User: A phenylalanine on a helix of the bacterial toxin RelE2 sits amid the site this antibody Fv is modelled against. How should I read its variants?

Target: MLPIVWLASASRNLADIVGFIAQDNPAAARKLKTQIEASVLPTAEHPYVFRPGRVAGTRELVAHPNYIVVYRVTARAIEVLRVLHARQQYP

Starting design: VH: QITLKESGPTLVKPTQTLTLTCTFSGFSLDDSDIKLSWIRQPPGKALEWLASINNADNKRYNPSLKSRLTVTKDTSKNQVVLTMTNMDPVDTATYYCARYVPPFKSYWGQGTLVTVSS VL: DIQMTQSPSSLSTSVGDRVTITCRASQDIRTFLAWYQQKPGKAPKLLIYDASTLESGVASRFSGSGSGTDFTFTISSLQPEDVATYFCQQIFRYPLTFGQGTKLEIK

Model: Every verdict on binding comes from assessing predicted structures, so poses and outcomes alike are computed, not measured. Numbering is sequential along each chain. Binder residues carry VH or VL, and all others belong to the target, including that phenylalanine, Phe20.

User: VH Phe104 in CDR-H3 rests against Asp16 and Phe20, while VL Thr31 in CDR-L1 grazes Arg12 and Asp16. Does VH Phe104Glu + VL Thr31Ser improve, impair or maintain binding?

Model: It likely impairs predicted binding, and no reliable pose emerges. A carboxylate beside Asp16 is a plausible cause, though neither mutation is tested alone.

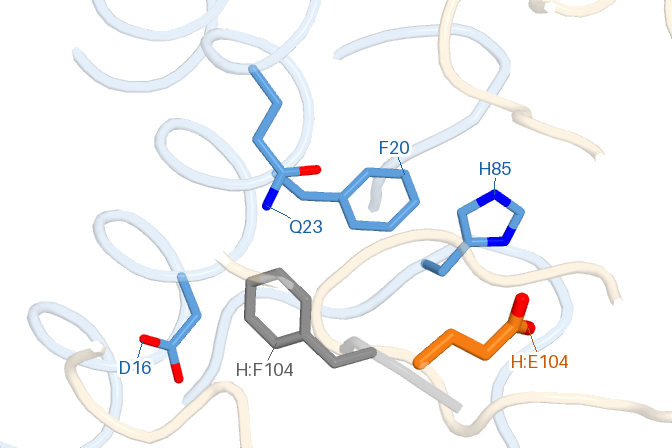
VH Phe104Glu laid onto the earlier pose, with the old side chain gray, the new one orange, and target Asp16, Phe20, Gln23 and His85 blue. Each close-up shows one of several predicted models, with close polar atoms joined by dashes; the text counts only contacts that most of the models share.

User: VH Asp33 in CDR-H1 hydrogen-bonds to Asn66 and Tyr67, and VL Tyr94 in CDR-L3 contacts Gln23 and Asp24. Would VH Asp33Phe + VL Tyr94Asn be a gain or a loss?

Model: Neither, by prediction. The new ring reaches Ile21, Ala28, Leu32 and His64, and the asparagine keeps a hydrogen bond to Asp24. Losses elsewhere, including VH Phe104 against Phe20, may offset the added packing.

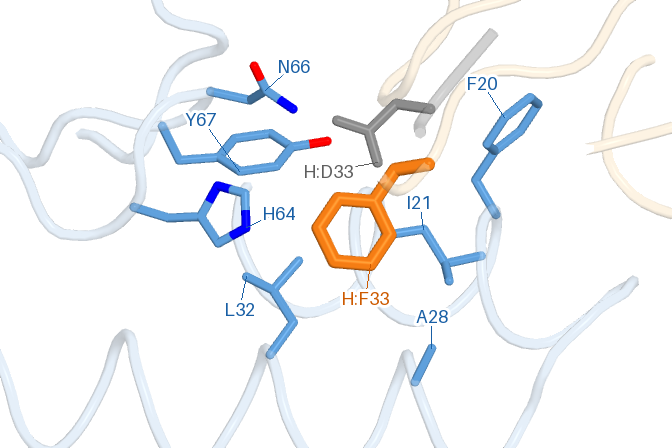
VH Asp33Phe among target Ile21, Ala28, Leu32, His64 and Tyr67.

User: VH Ser32 in CDR-H1 hydrogen-bonds to Asn66, and VL Thr31 skims Arg12 and Asp16. Is VH Ser32Thr + VL Thr31Arg worth synthesizing for tighter binding?

Model: Probably not, as computed binding looks unchanged. The threonine makes no lasting contact and the arginine stays peripheral, suggesting that the serine's bond matters little.

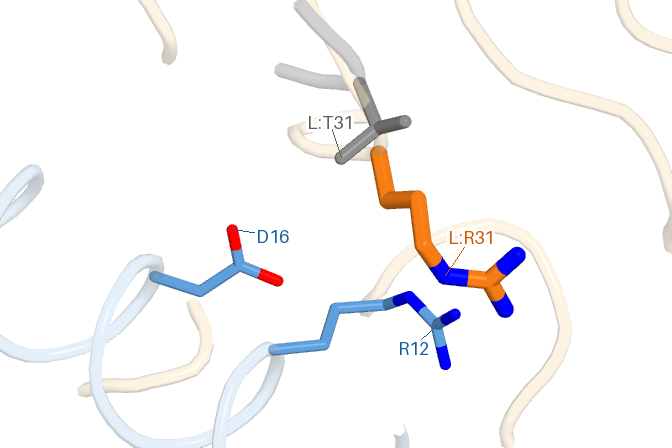
VL Thr31Arg near target Arg12 and Asp16.

User: Could VH Asp33Lys, replacing that partner of Asn66 and Tyr67, boost binding?

Model: No, it is predicted to reduce binding, so the start remains the running best. With no dependable pose, I can only infer that a long cation suits this partly hydrophobic patch poorly.

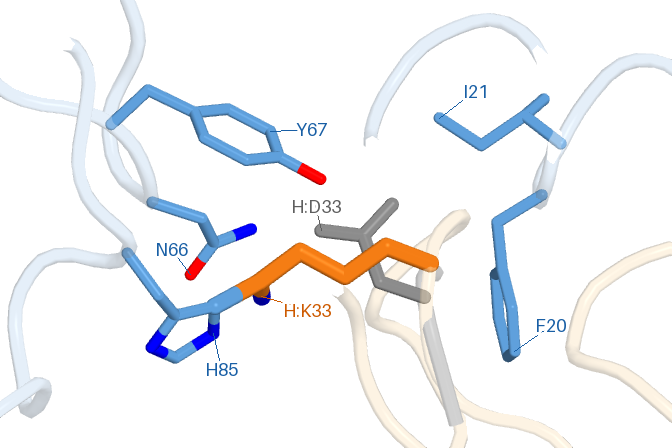
VH Asp33Lys beside target Ile21, Asn66, Tyr67 and His85.

User: Estimate the effect of VH Phe104Leu, which replaces the ring lying against Asp16 and Phe20.

Model: It improves predicted binding and becomes the running best. Leucine keeps both contacts. Elsewhere, VH Arg99 no longer sits near the like-charged Arg87, although VH Asp33 loses Asn66 and VH Pro102 loses His85. A smaller hydrophobe may let the loop settle more comfortably.

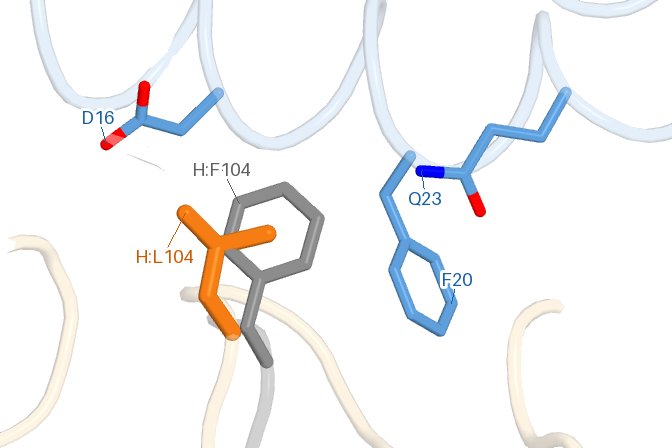
VH Phe104Leu with target Asp16, Phe20 and Gln23.

User: VH Asn54 in CDR-H2 only brushes Asp24. Is VH Asn54Tyr a gain or a loss?

Model: A predicted loss. Tyrosine lies against Asp24 and Asn25, but VH Asn58 trades its packing on Asp24 for a bond to that residue's backbone, and VH Leu104 leaves Asp16. The bulk may nudge the binder out of position.

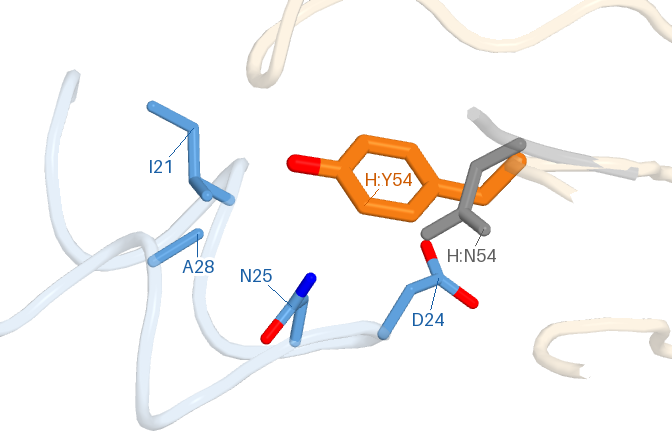
VH Asn54Tyr near target Asp24 and Asn25, with the old binder laid onto the new pose.

User: VH Pro103 in CDR-H3 leans on Gln88, and VL Arg30 in CDR-L1 just reaches Ala15 and Gly19. Is VH Pro103Leu + VL Arg30Tyr worth making?

Model: No, it is expected to bind far worse, and its placement is uncertain. Proline may hold the loop in shape, but either mutation could be responsible.

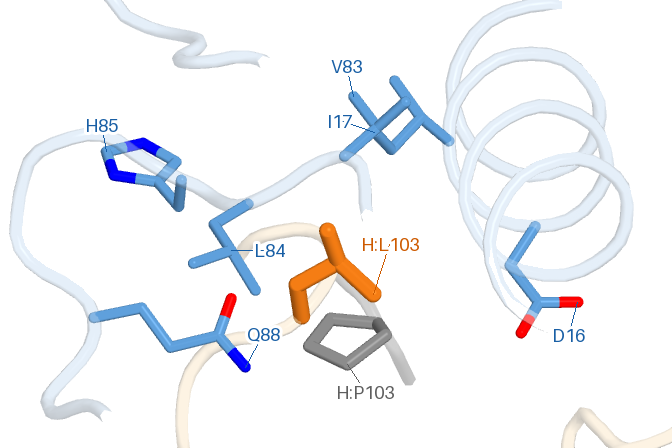
VH Pro103Leu with target Asp16, Ile17, His85 and Gln88.

User: VL Leu96 in CDR-L3 has no consistent target contact. Could VL Leu96Trp strengthen binding?

Model: Yes, modelled binding rises, and this design becomes the running best. Tryptophan meets Phe20 and hydrogen-bonds to Gln23. The indole probably spans a gap that leucine cannot, offering both a broad face and a donor.

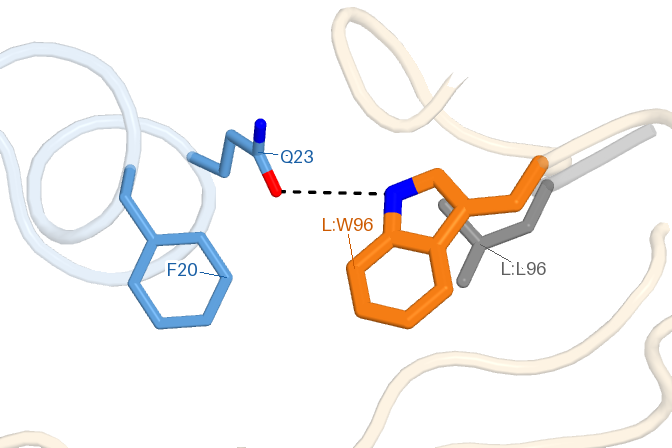
VL Leu96Trp beside target Phe20 and Gln23.

User: VL Arg93 in CDR-L3 scarcely meets Gln23. Does VL Arg93Asn improve, impair or maintain binding?

Model: It likely maintains predicted binding. Asparagine is equally marginal, so the position seems to contribute little. Elsewhere, VL Arg30 gains a salt bridge to Asp16 and VH Ser32 loses Asn66.

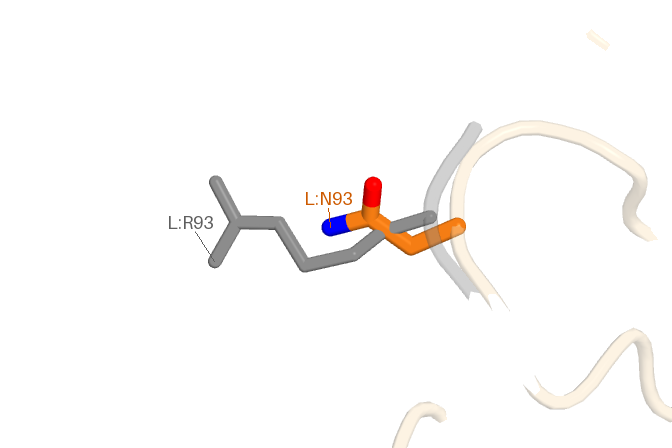
VL Arg93Asn, with no target residue close enough to draw.

User: VL Phe32 in CDR-L1 covers Asp16 and Gly19. Would VL Phe32His be a gain or a loss?

Model: A computed loss. Histidine touches and hydrogen-bonds to Asp16 but gives up Gly19, and VH Ser32 loses Asn66. Glycine leaves a flat spot on the helix that probably favors a larger, less polar ring.

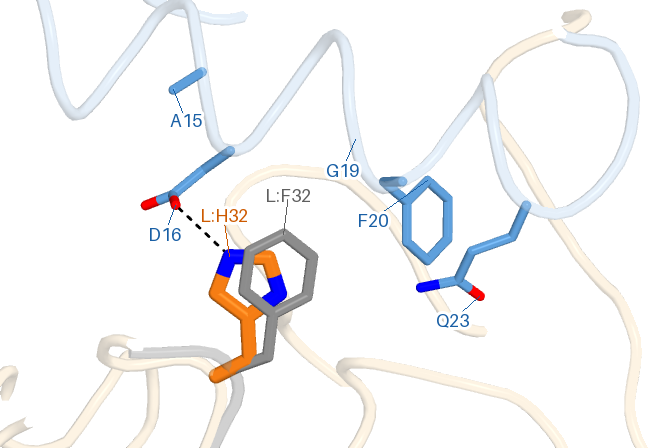
VL Phe32His with target Asp16, Gly19 and Phe20.

User: VH Arg60 in CDR-H2 forms a salt bridge with Asp24 and bonds to the backbone of Gln23. Is VH Arg60Trp worth synthesizing?

Model: No, predicted binding is far worse, with no trustworthy pose. A rigid, bulky ring presumably fits badly among these polar groups.

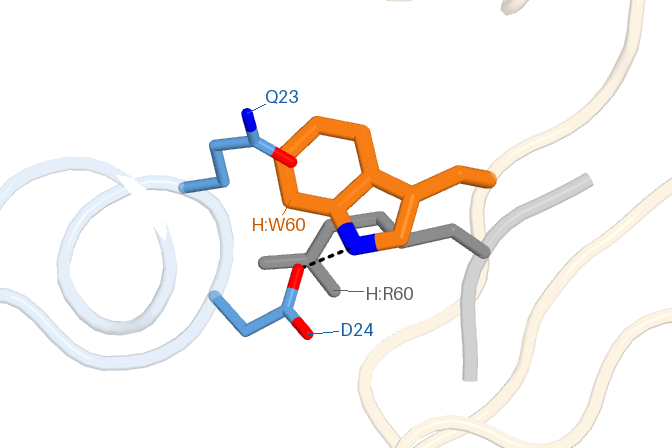
VH Arg60Trp near target Gln23 and Asp24.

User: Could VL Phe32Lys, replacing the ring over Asp16 and Gly19, boost affinity?

Model: No, expected affinity falls. Lysine forms a salt bridge with Asp16, but Gly19 is uncovered, VH Leu104 loses Asp16 and VH Ser32 loses Asn66. As with histidine, a polar bond seems not to repay the lost packing.

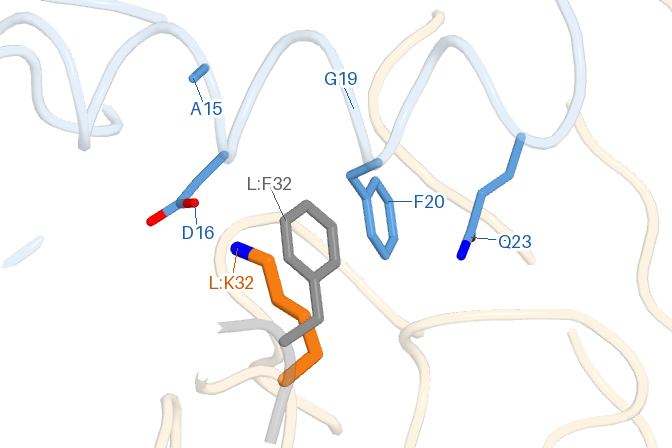
VL Phe32Lys with target Asp16, Gly19 and Phe20.

User: VH Pro102 in CDR-H3 touches Phe20, and VL Phe32 still covers Asp16 and Gly19. What do you estimate for VH Pro102Ile + VL Phe32Trp?

Model: The pair improves predicted binding and gives the new running best. Isoleucine contacts Ile17, Phe20 and Tyr67. Tryptophan retains the old packing, adds Phe20 and hydrogen-bonds to Asp16. Fuller burial of the helix may explain the gain, though neither mutation can take sole credit.

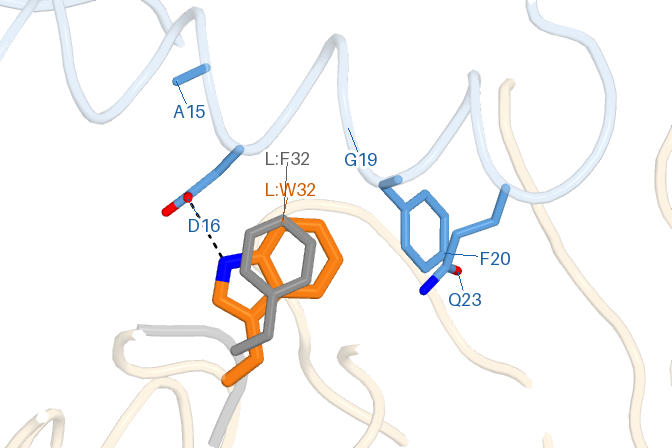
VL Phe32Trp with target Asp16, Gly19 and Phe20.

User: Would VH Arg60Asn, removing the arginine that holds Gln23 and Asp24, be a gain or a loss?

Model: Neither one, as modelled. Asparagine still hydrogen-bonds to Asp24. Set beside the tryptophan result, this suggests that polarity and fit matter more here than charge.

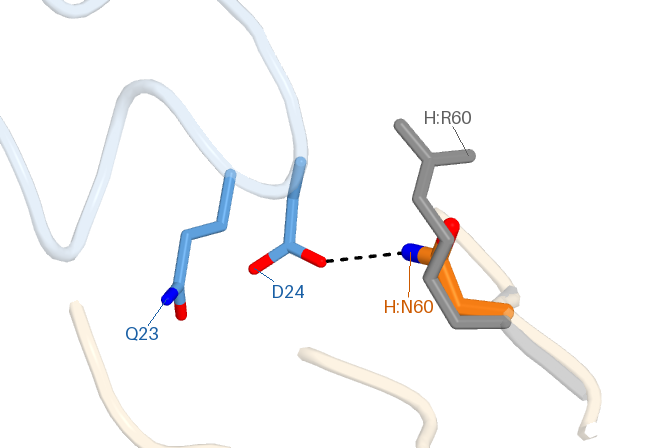
VH Arg60Asn near target Gln23 and Asp24.

User: VH Asp33 now sits against Ile21 and Tyr67, hydrogen-bonding to the latter. Is VH Asp33Asn worth making?

Model: Probably not, since predicted binding stays level. Asparagine switches to His85, and VH Asp31 and VH Asn58 gain hydrogen bonds. These may merely balance the lost VH Arg60 salt bridge and reduced packing on Phe20 and Tyr67.

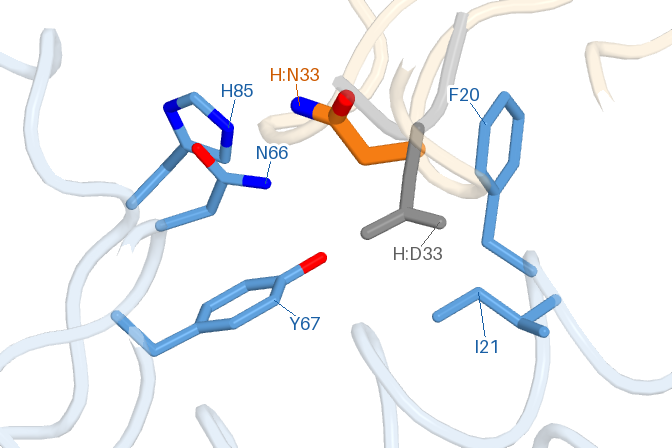
VH Asp33Asn among target Ile21, Asn66, Tyr67 and His85.

User: Which design is best overall, and what does this target want?

Model: The best carries VH Pro102Ile + VH Phe104Leu + VL Phe32Trp + VL Leu96Trp. Its interface is confidently modelled, and it is predicted to bind far better than the start.

Final design: VH: QITLKESGPTLVKPTQTLTLTCTFSGFSLDDSDIKLSWIRQPPGKALEWLASINNADNKRYNPSLKSRLTVTKDTSKNQVVLTMTNMDPVDTATYYCARYVIPLKSYWGQGTLVTVSS VL: DIQMTQSPSSLSTSVGDRVTITCRASQDIRTWLAWYQQKPGKAPKLLIYDASTLESGVASRFSGSGSGTDFTFTISSLQPEDVATYFCQQIFRYPWTFGQGTKLEIK

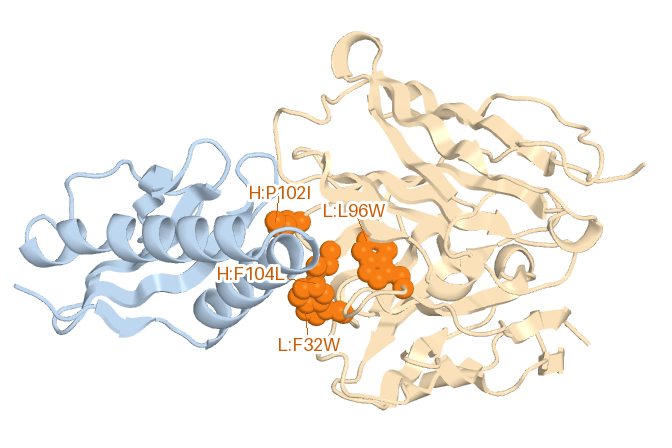
The whole final complex, with the target pale blue, the binder pale orange and side chains that differ from the start as orange spheres.

The predictions favor enclosing Phe20 and its helix in well-fitted hydrophobic side chains: leucine at VH 104, tryptophan at VL 96 and, as a pair, isoleucine at VH 102 with tryptophan at VL 32, alongside VH Tyr100. Both tryptophans supply a hydrogen bond as well as packing. Around that core, they favor polar partners for Gln23 and Asp24, such as VH Lys35 and either arginine or asparagine at VH 60, while VL Asp50 pairs with Arg12.

They disfavor trading packing for a polar bond at VL 32, large rings at VH 54 or VH 60, and lysine at the otherwise tolerant VH 33. Glutamate at VH 104 and replacing VH Pro103 also look risky, though that evidence comes only from paired mutations.